The target is a thioesterase from Acidimicrobiales, possibly one domain of a larger protein: MAHHAQVRIRYGEVDPQGVVFNAHYLAYIDDVFDNWLRELTPRLEDLGWEIMLKAAFIEWHGPAGVGDVLDVTVEVVRWGTTSLDVEFDLSVGDRQVMTAKVTYVGVTIGEHRPIPPPDEVRAHLSA

The starting binder is a nanobody (VHH): QVQLQESGGGLVMTGGSLRLSCAVSGRTDEVYIFAWFRQAPGKEREFVSGMKRIGGKTYSADSVKDRFTISRDKTKNTVYLQMNSLKPEDTAVYYCAAGRLGYGTTIRRAENYDYWGQGTQVTVSS

Co-folded model of the target and the binder:
């Protein structure tokens, strides 16, 4: 099941061409996914589990600028033993902006050793 | 590559219903948008309904938005068009299409679709 969120573009996030600098998109999708996880619990750390970004494949399909609201859709498309693949779609209305396929790894708090996700995390992201 | 095969067209009476199917095969992870287009004799191909693969958001032409519903079964990798309350002006060849998303992509324009089926005829009679 997919999760939906919106991100409003701020003046400070655009370059001299009037479009969002590419690096900010990684922050947008990371924040959206983190907020989705924290709908389960605001303190994920209490589960002894946190995620680290492992890999991202990103394609831009058009720019966004000041005043745009990004419609972000995200869904988990594959579960590994300690990893998960997540797909993101970013658009402004009918205008495509970006798609991404991201691999996250679940890790222990502090030492960041790979571990499987807690059952409630998997259930939450699969609902 | 991606292959599309439509089925389910036919003759139906005004007010009737019909469900079109589009079997999708090949590298389906490379496509991000699906749509149905239609073309009546002597007219240009027009957008009917479309959807995004990621998250499943749907879009419809105003003329059909309350009557036609696009959907997808991920398990069967099949895209559907449920057509209700059919009218004679819905008579056309219906095409299934899929696209990879290029720069400047919108779901409503036929030129943004890379793969097309052969078409299936829908005829709505009085």

The site is a stretch of the target's strands and their adjoining loops. At the start, the binder's CDR2 lies against an acidic patch containing Glu87 and Asp89, while framework Lys74 pairs with the target's Glu75. CDR3 meets the target at His61, Gly62, Asp94 and Gln96.

All the structures and binding effects described here come from computation, and none has been measured. Residues are numbered sequentially along each chain, not by an antibody scheme. Every mutation is in the binder, and each candidate is compared with the template, the best design up to that point.

What happens on changing tyrosine 32 to asparagine in CDR1 and isoleucine 54 to valine in CDR2?

The candidate is less likely to bind, by the model. Position 32 only grazes the target with either side chain. Ile54 rests against the target's Glu87, Phe88 and Asp89, whereas the shorter valine meets Glu75 and Glu87. The binder's Leu101 also leaves the target's His61, and a new salt bridge from binder Arg100 to target Glu59 does not compensate. Poorer coverage of the strand may contribute, but neither mutation is tested alone.

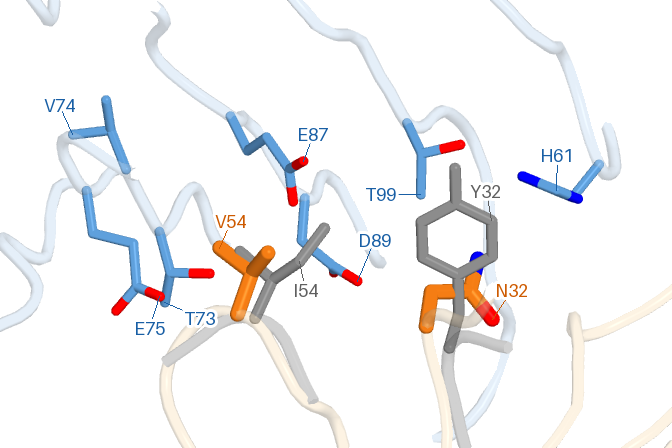
Tyrosine 32 to asparagine and isoleucine 54 to valine, with old side chains in gray, new ones in orange and target residues, including His61, Glu75, Glu87 and Asp89, in blue. Throughout, dashed lines are the polar contacts of just the one model drawn; only those that persist from model to model count as bonds in the text.

How does the binder fare with arginine 53 to glutamine in CDR2 and leucine 101 to lysine in CDR3?

This is a large predicted loss, and the model cannot place the binder with confidence. In the template, Arg53 forms a salt bridge with the target's Glu87, and Leu101 sits against its His61 and Gln96. Glutamine removes the charge from the first position, while lysine puts one into a nonpolar contact at the second. Either could be responsible.

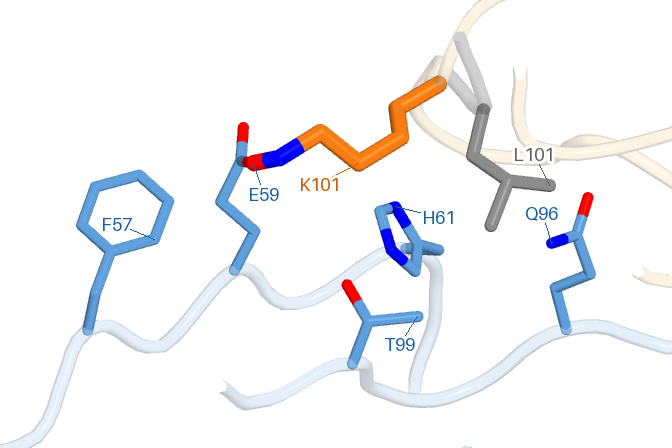
Leucine 101 to lysine, with the target's Glu59, His61, Gln96 and Thr99.

What about leucine 101 to phenylalanine together with glycine 102 to phenylalanine?

The pair is predicted to be deleterious. Phe101 keeps leucine's contact with the target's His61 but not with Gln96, and Phe102 merely brushes those residues. The binder's Tyr32 gains a hydrogen bond to the target's Glu59, but the backbone hydrogen bond between binder Gly104 and target His61 disappears. The added bulk may shift CDR3 without supplying much useful contact.

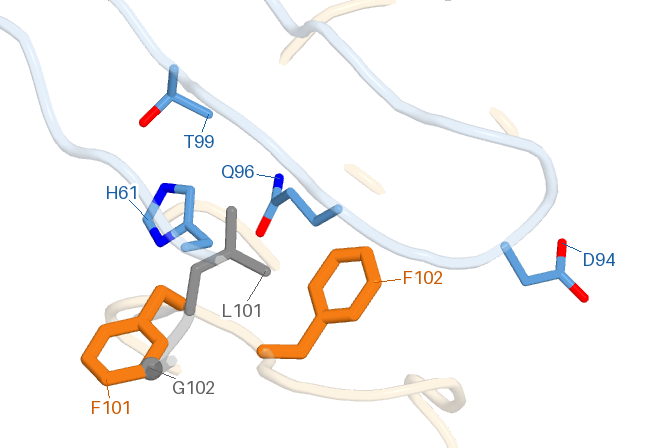
Leucine 101 to phenylalanine and glycine 102 to phenylalanine, near the target's His61, Asp94 and Gln96.

What follows from glycine 104 to proline, further along CDR3?

A predicted loss follows. Gly104 makes a backbone-to-backbone hydrogen bond with the target's His61, whereas Pro104 has no lasting contact. Proline lacks an amide hydrogen and restricts the backbone, and either property could break that bond. The binder's Tyr32 and Thr105 now lean on His61, and Tyr32 bonds to the target's Glu59, but these contacts are apparently a poor substitute.

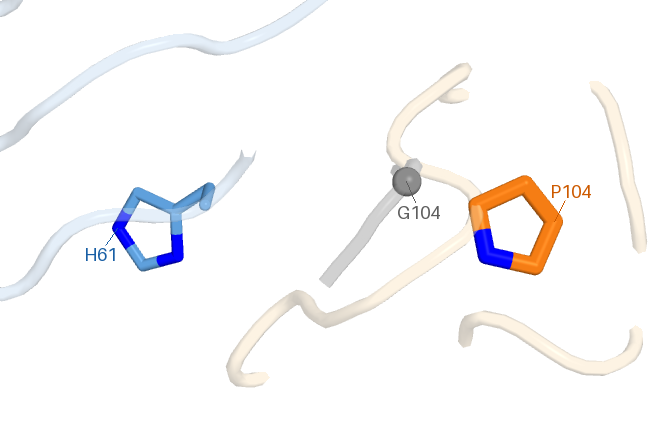
Glycine 104 to proline, beside the target's His61.

How does CDR2 respond to lysine 52 to asparagine and arginine 53 to histidine?

By the model, the candidate is less likely to bind. Lys52 lies against the target's Asp89, forms a salt bridge with it and hydrogen-bonds to Ser91 and Gln96. Asparagine offers only a hydrogen bond to Asp89, and His53 loses arginine's salt bridge to the target's Glu87. New contacts elsewhere, including binder Lys57 pairing with target Asp71, fall short. The acidic patch seems to prefer long, positively charged partners.

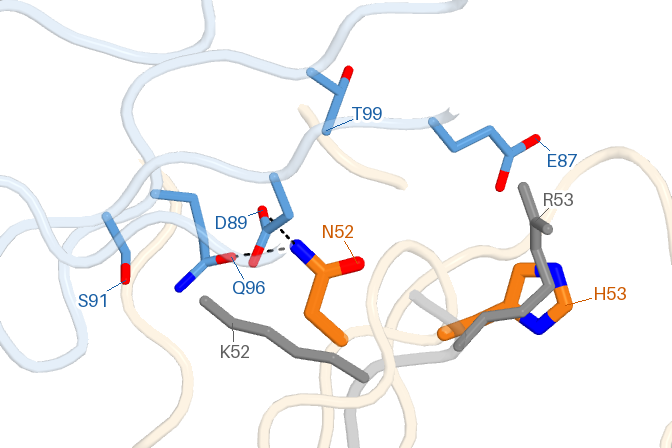
Lysine 52 to asparagine and arginine 53 to histidine, facing the target's Glu87, Asp89, Ser91 and Gln96.

What does leucine 101 to threonine do?

It is predicted to be deleterious. Threonine still touches the target's His61 and Gln96 and adds a hydrogen bond to His61. Some other contacts appear too, but the binder's Lys52 loses its bond to Gln96, and its Tyr103 moves off His61 and picks up the target's Pro63. Leucine's larger nonpolar side chain may hold the neighboring residues in better positions, so an extra hydrogen bond need not mean a better interface.

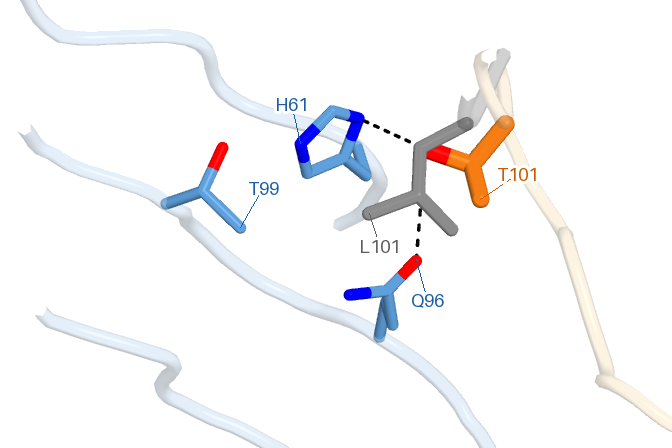
Leucine 101 to threonine, with the target's His61, Gln96 and Thr99.

What is the effect of glycine 55 to arginine in CDR2 with tyrosine 103 to threonine in CDR3?

The predicted loss is large, and no reliable binding arrangement emerges. Gly55 skims the target's Ala2, His4, Thr73 and Glu75, where there may be little room for arginine. Tyr103 covers the target's His61 and Gly62 with a broad ring that threonine cannot match. Crowding and lost coverage are both plausible causes.

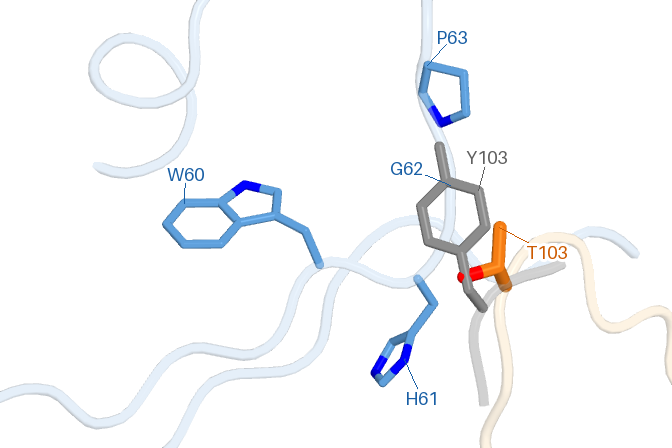
Tyrosine 103 to threonine, by the target's Trp60, His61, Gly62 and Pro63.

And threonine 105 to glycine with arginine 109 to lysine, both in CDR3?

These mutations give a predicted gain, and the candidate becomes the template. Position 105 touches the target only lightly before and after, and position 109 has no steady contact with either side chain. The differences lie elsewhere: the binder's Tyr32 bonds to the target's Glu59 and settles against His61, and binder Arg100 pairs with Glu59, although binder Arg108 loses its salt bridge to target Asp94. Glycine may let the loop adjust, but the credit cannot be assigned to one mutation.

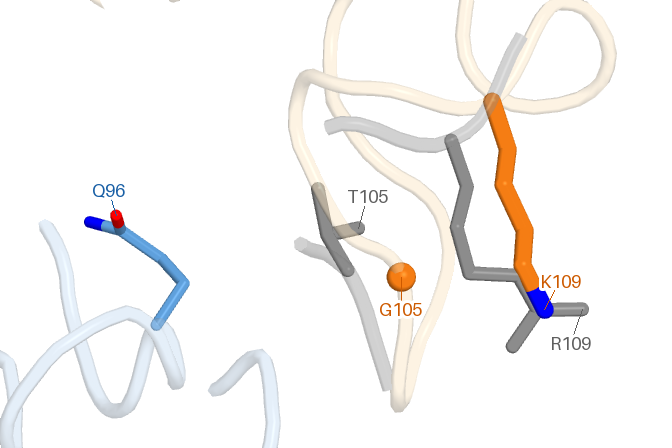
Threonine 105 to glycine and arginine 109 to lysine, with the target's Gln96.

On this template, what comes of tyrosine 32 to leucine and tyrosine 103 to lysine?

The model makes this candidate less likely to bind. Leu32 still contacts the target's Thr99 but gives up tyrosine's hydrogen bonds to Glu59 and Thr99 and its contact with His61. Tyr103 spreads over the target from Trp60 to Pro63, whereas Lys103 finds no stable partner. The binder's Arg108 regains its salt bridge, but its Lys52 lets go of the target's Gln96. The missing ring at 103 is a plausible cause, though it is not isolated.

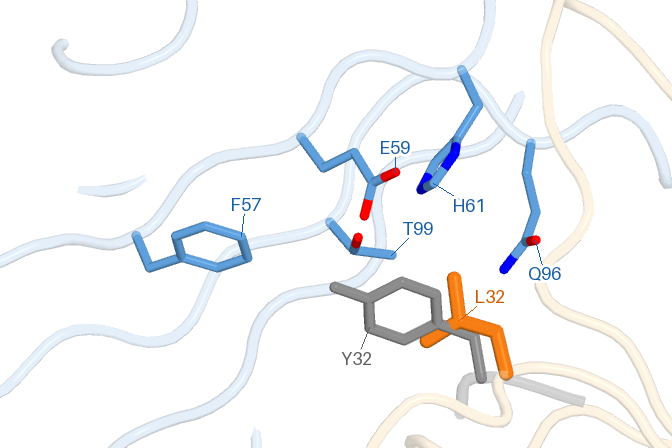
Tyrosine 32 to leucine, near the target's Glu59, His61, Gln96 and Thr99.

What if the only mutation is tyrosine 32 to valine?

It is predicted to be beneficial, and valine is carried forward into the template. Val32 trades tyrosine's contacts with the target's Glu59, His61 and Thr99 for a contact with Gln96. The binder's Arg100 leaves Glu59 and its Tyr103 leaves the target's Trp60. In return, binder Lys57 pairs with target Asp71, binder Thr106 meets target Arg95, and binder Ile107 forms a backbone-to-backbone hydrogen bond with target Asp94. A compact side chain at 32 may allow CDR2 and CDR3 to seat differently.

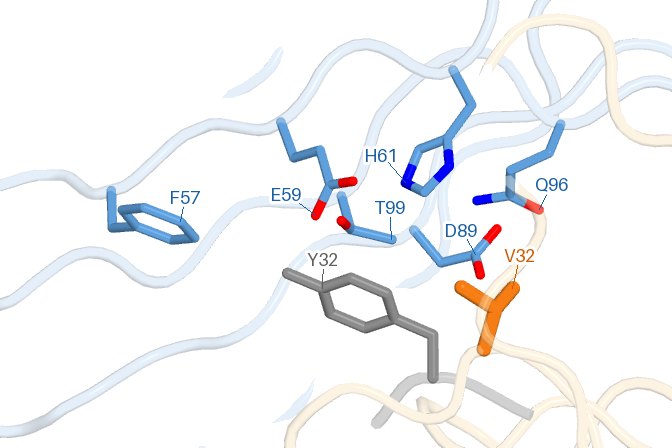
Tyrosine 32 to valine, among the target's Glu59, His61, Gln96 and Thr99.

How do tyrosine 103 to glutamine and glycine 104 to leucine compare?

Together they bring a predicted loss. Leu104 preserves the backbone hydrogen bond to the target's His61, so that bond does not strictly require glycine. Gln103, however, only brushes His61, where tyrosine covers both it and Gly62, and the binder's Thr106 slips off the target's Arg95. This fits a preference for a ring at 103, without ruling out a cost from leucine.

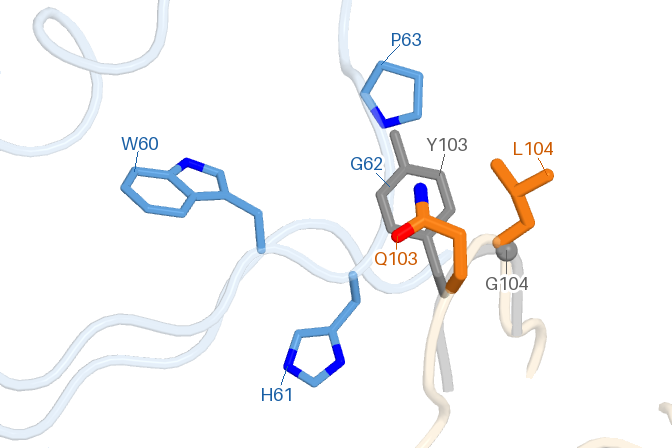
Tyrosine 103 to glutamine and glycine 104 to leucine, along the target's Trp60 to Pro63.

What does valine 32 to proline do to CDR1?

It makes the candidate much less likely to bind, by the model. Pro32 loses valine's contact with the target's Gln96. The links from binder Lys57, Thr106 and Ile107 that arrived with valine vanish as well, outweighing new contacts from binder Lys52 and Tyr59. Small size is evidently not enough here, and proline's constrained backbone may disturb how the loops sit.

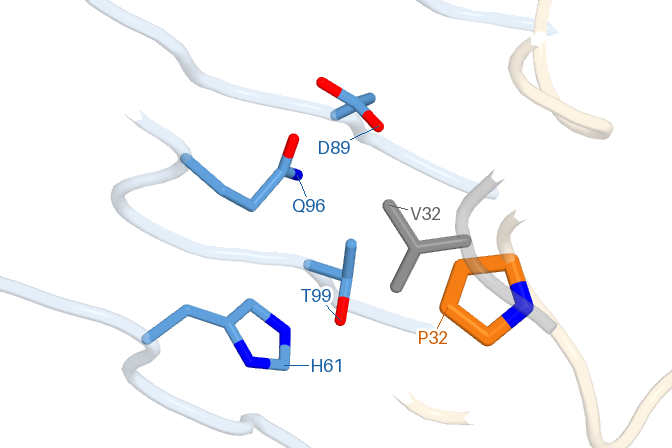
Valine 32 to proline, with the target's His61, Asp89, Gln96 and Thr99.

What results from leucine 101 to arginine plus glycine 104 to asparagine?

The combination is predicted to be strongly deleterious. Arg101 forms a salt bridge with the target's Glu59 and leans on His61, but loses Leu101's contact with Gln96 and its backbone hydrogen bond to His61. Asn104 also lacks the backbone bond that glycine makes to His61, and the binder's Lys57 parts from the target's Asp71. A new charge pair appears to be worth less than the close backbone fit of CDR3.

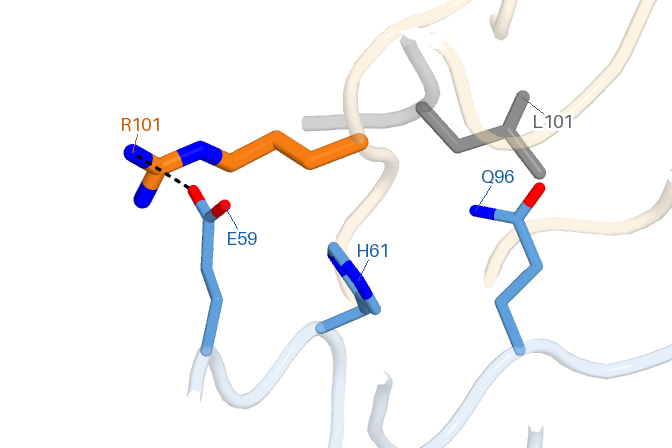
Leucine 101 to arginine, near the target's Glu59, His61 and Gln96.

What about lysine 52 to asparagine on its own?

The result is a large predicted loss. Asn52 stays against the target's Asp89 and hydrogen-bonds to Thr73, but the salt bridge to Asp89 and the bond to Gln96 are gone. The binder's Tyr59 gains contacts, while its Val32, Gly55 and Ile107 lose theirs with the target's Gln96, Glu75 and Asp94, respectively. Because this mutation stands alone, it points directly to Lys52 as an anchor, probably through both its charge and its reach.

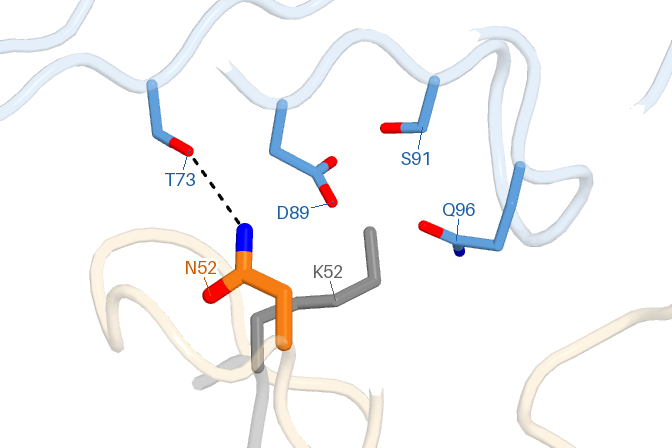
Lysine 52 to asparagine, among the target's Thr73, Asp89, Ser91 and Gln96.

How much does isoleucine 54 to leucine matter?

It is predicted to be neutral, and the template keeps isoleucine. Leucine retains the contacts with the target's Glu87, Phe88 and Asp89 and extends to Thr73 and Glu75. The binder's Asp29 gains a backbone hydrogen bond to the target's Lys101, while binder Gly55 and Thr106 lose their contacts with target Glu75 and Arg95. Either nonpolar shape seems to suit this surface.

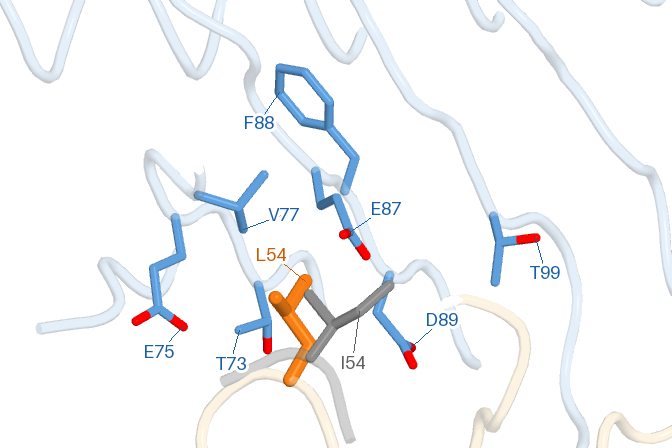
Isoleucine 54 to leucine, against the target's Thr73, Glu75, Glu87, Phe88 and Asp89.

Where do glycine 55 to lysine in CDR2 and arginine 108 to histidine in CDR3 lead?

They lead to a large predicted loss, with no dependable placement of the binder. In this template, Gly55 makes a backbone hydrogen bond to the target's Glu75, and Arg108 lies against its Asp94 and forms a salt bridge with it. Lysine could crowd the first contact despite its complementary charge, and the shorter, mostly uncharged histidine is ill suited to the second. Their effects cannot be separated.

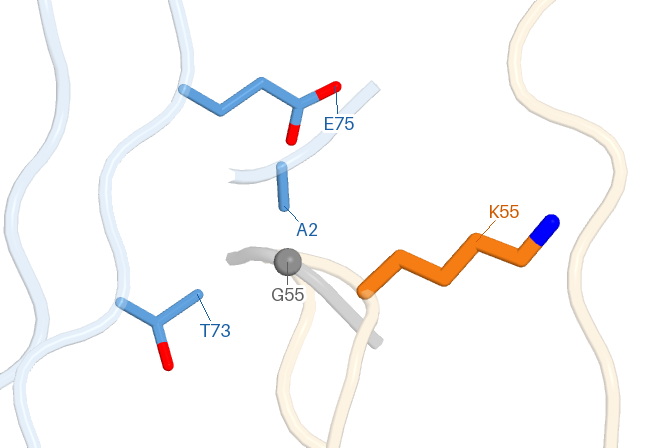
Glycine 55 to lysine, by the target's Ala2, Thr73 and Glu75.

What happens with valine 32 to leucine and tyrosine 103 to tryptophan?

This candidate is less likely to bind, according to the model. Tryptophan covers more than tyrosine, adding the target's Trp60 and Pro63 to His61 and Gly62, while Leu32 meets Thr99 in place of Gln96. Some contacts appear in CDR2, but binder Gly55 and Leu101 lose their backbone hydrogen bonds and binder Lys57 loses its salt bridge. One or both larger side chains may shift the binder away from its better fit.

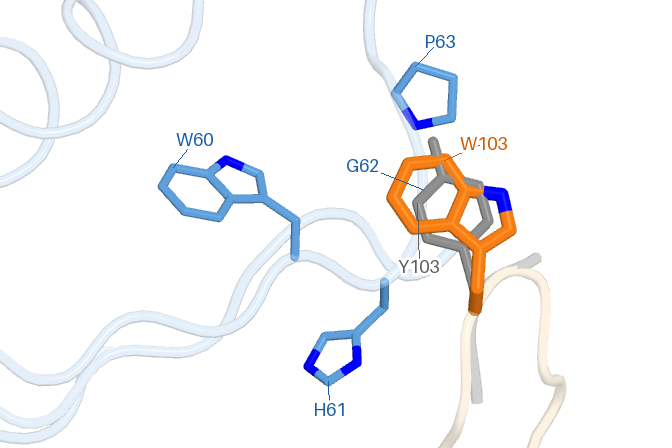
Tyrosine 103 to tryptophan, over the target's Trp60, His61, Gly62 and Pro63.

What is the outcome of lysine 57 to arginine in CDR2 with glycine 102 to serine in CDR3?

The predicted binding is essentially unchanged, so neither mutation is adopted. Arginine keeps lysine's salt bridge to the target's Asp71, and serine, like glycine, only grazes His61. The binder's Ile54 gains contact with the target's Thr99 as binder Thr106 loses contact with target Arg95. Both mutations are conservative, which probably explains the even result.

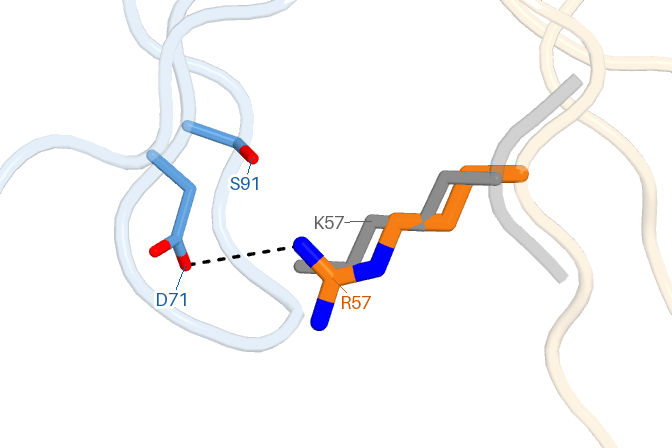
Lysine 57 to arginine, with the target's Asp71 and Ser91.

The best design overall carries tyrosine 32 to valine, threonine 105 to glycine and arginine 109 to lysine. It is much more likely to bind than the starting nanobody, by the model, though confidence in its interface is only moderate.

Its sequence is: QVQLQESGGGLVMTGGSLRLSCAVSGRTDEVVIFAWFRQAPGKEREFVSGMKRIGGKTYSADSVKDRFTISRDKTKNTVYLQMNSLKPEDTAVYYCAAGRLGYGGTIRKAENYDYWGQGTQVTVSS

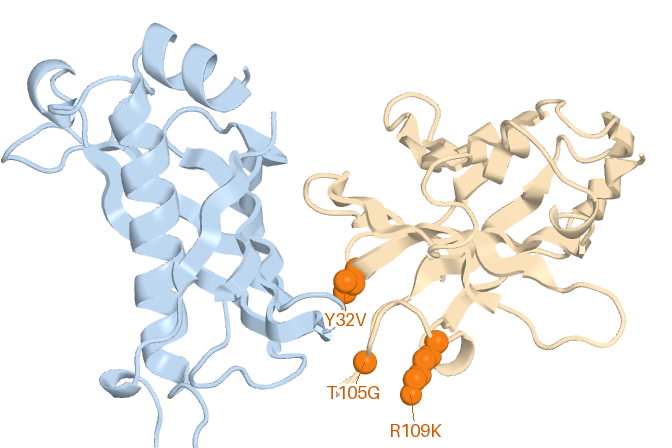
The whole final complex, with the target in pale blue, the binder in pale orange and the side chains that differ from the start as orange spheres.

What, then, does this target want from a binder?

The predictions favor long, positively charged side chains facing its acidic residues. The clearest case is the binder's Lys52 at the target's Asp89. It is joined by binder Arg53 at target Glu87, lysine or arginine 57 at Asp71, Lys74 at Glu75 and Arg108 at Asp94. Among these, the binder is best served by isoleucine or leucine at 54 and, as far as paired mutations can show, glycine at 55.

In CDR3, the predictions favor Leu101 against the target's Gln96 and Tyr103 over its His61 and Gly62. Backbone hydrogen bonds hold this loop, running from binder residues 101 and 104 to target His61 and from binder Ile107 to target Asp94. Valine is the best side chain tried at binder position 32, and Gly105 and Lys109 are favored as a pair.

The modelled results argue against proline at binder positions 32 and 104, asparagine at 52 and threonine at 101. Less directly, they argue against a positive charge at 55 or 101 and against removing the ring at 103. An added salt bridge or broader contact is not predicted to help when it costs the backbone bonds that seat the loops.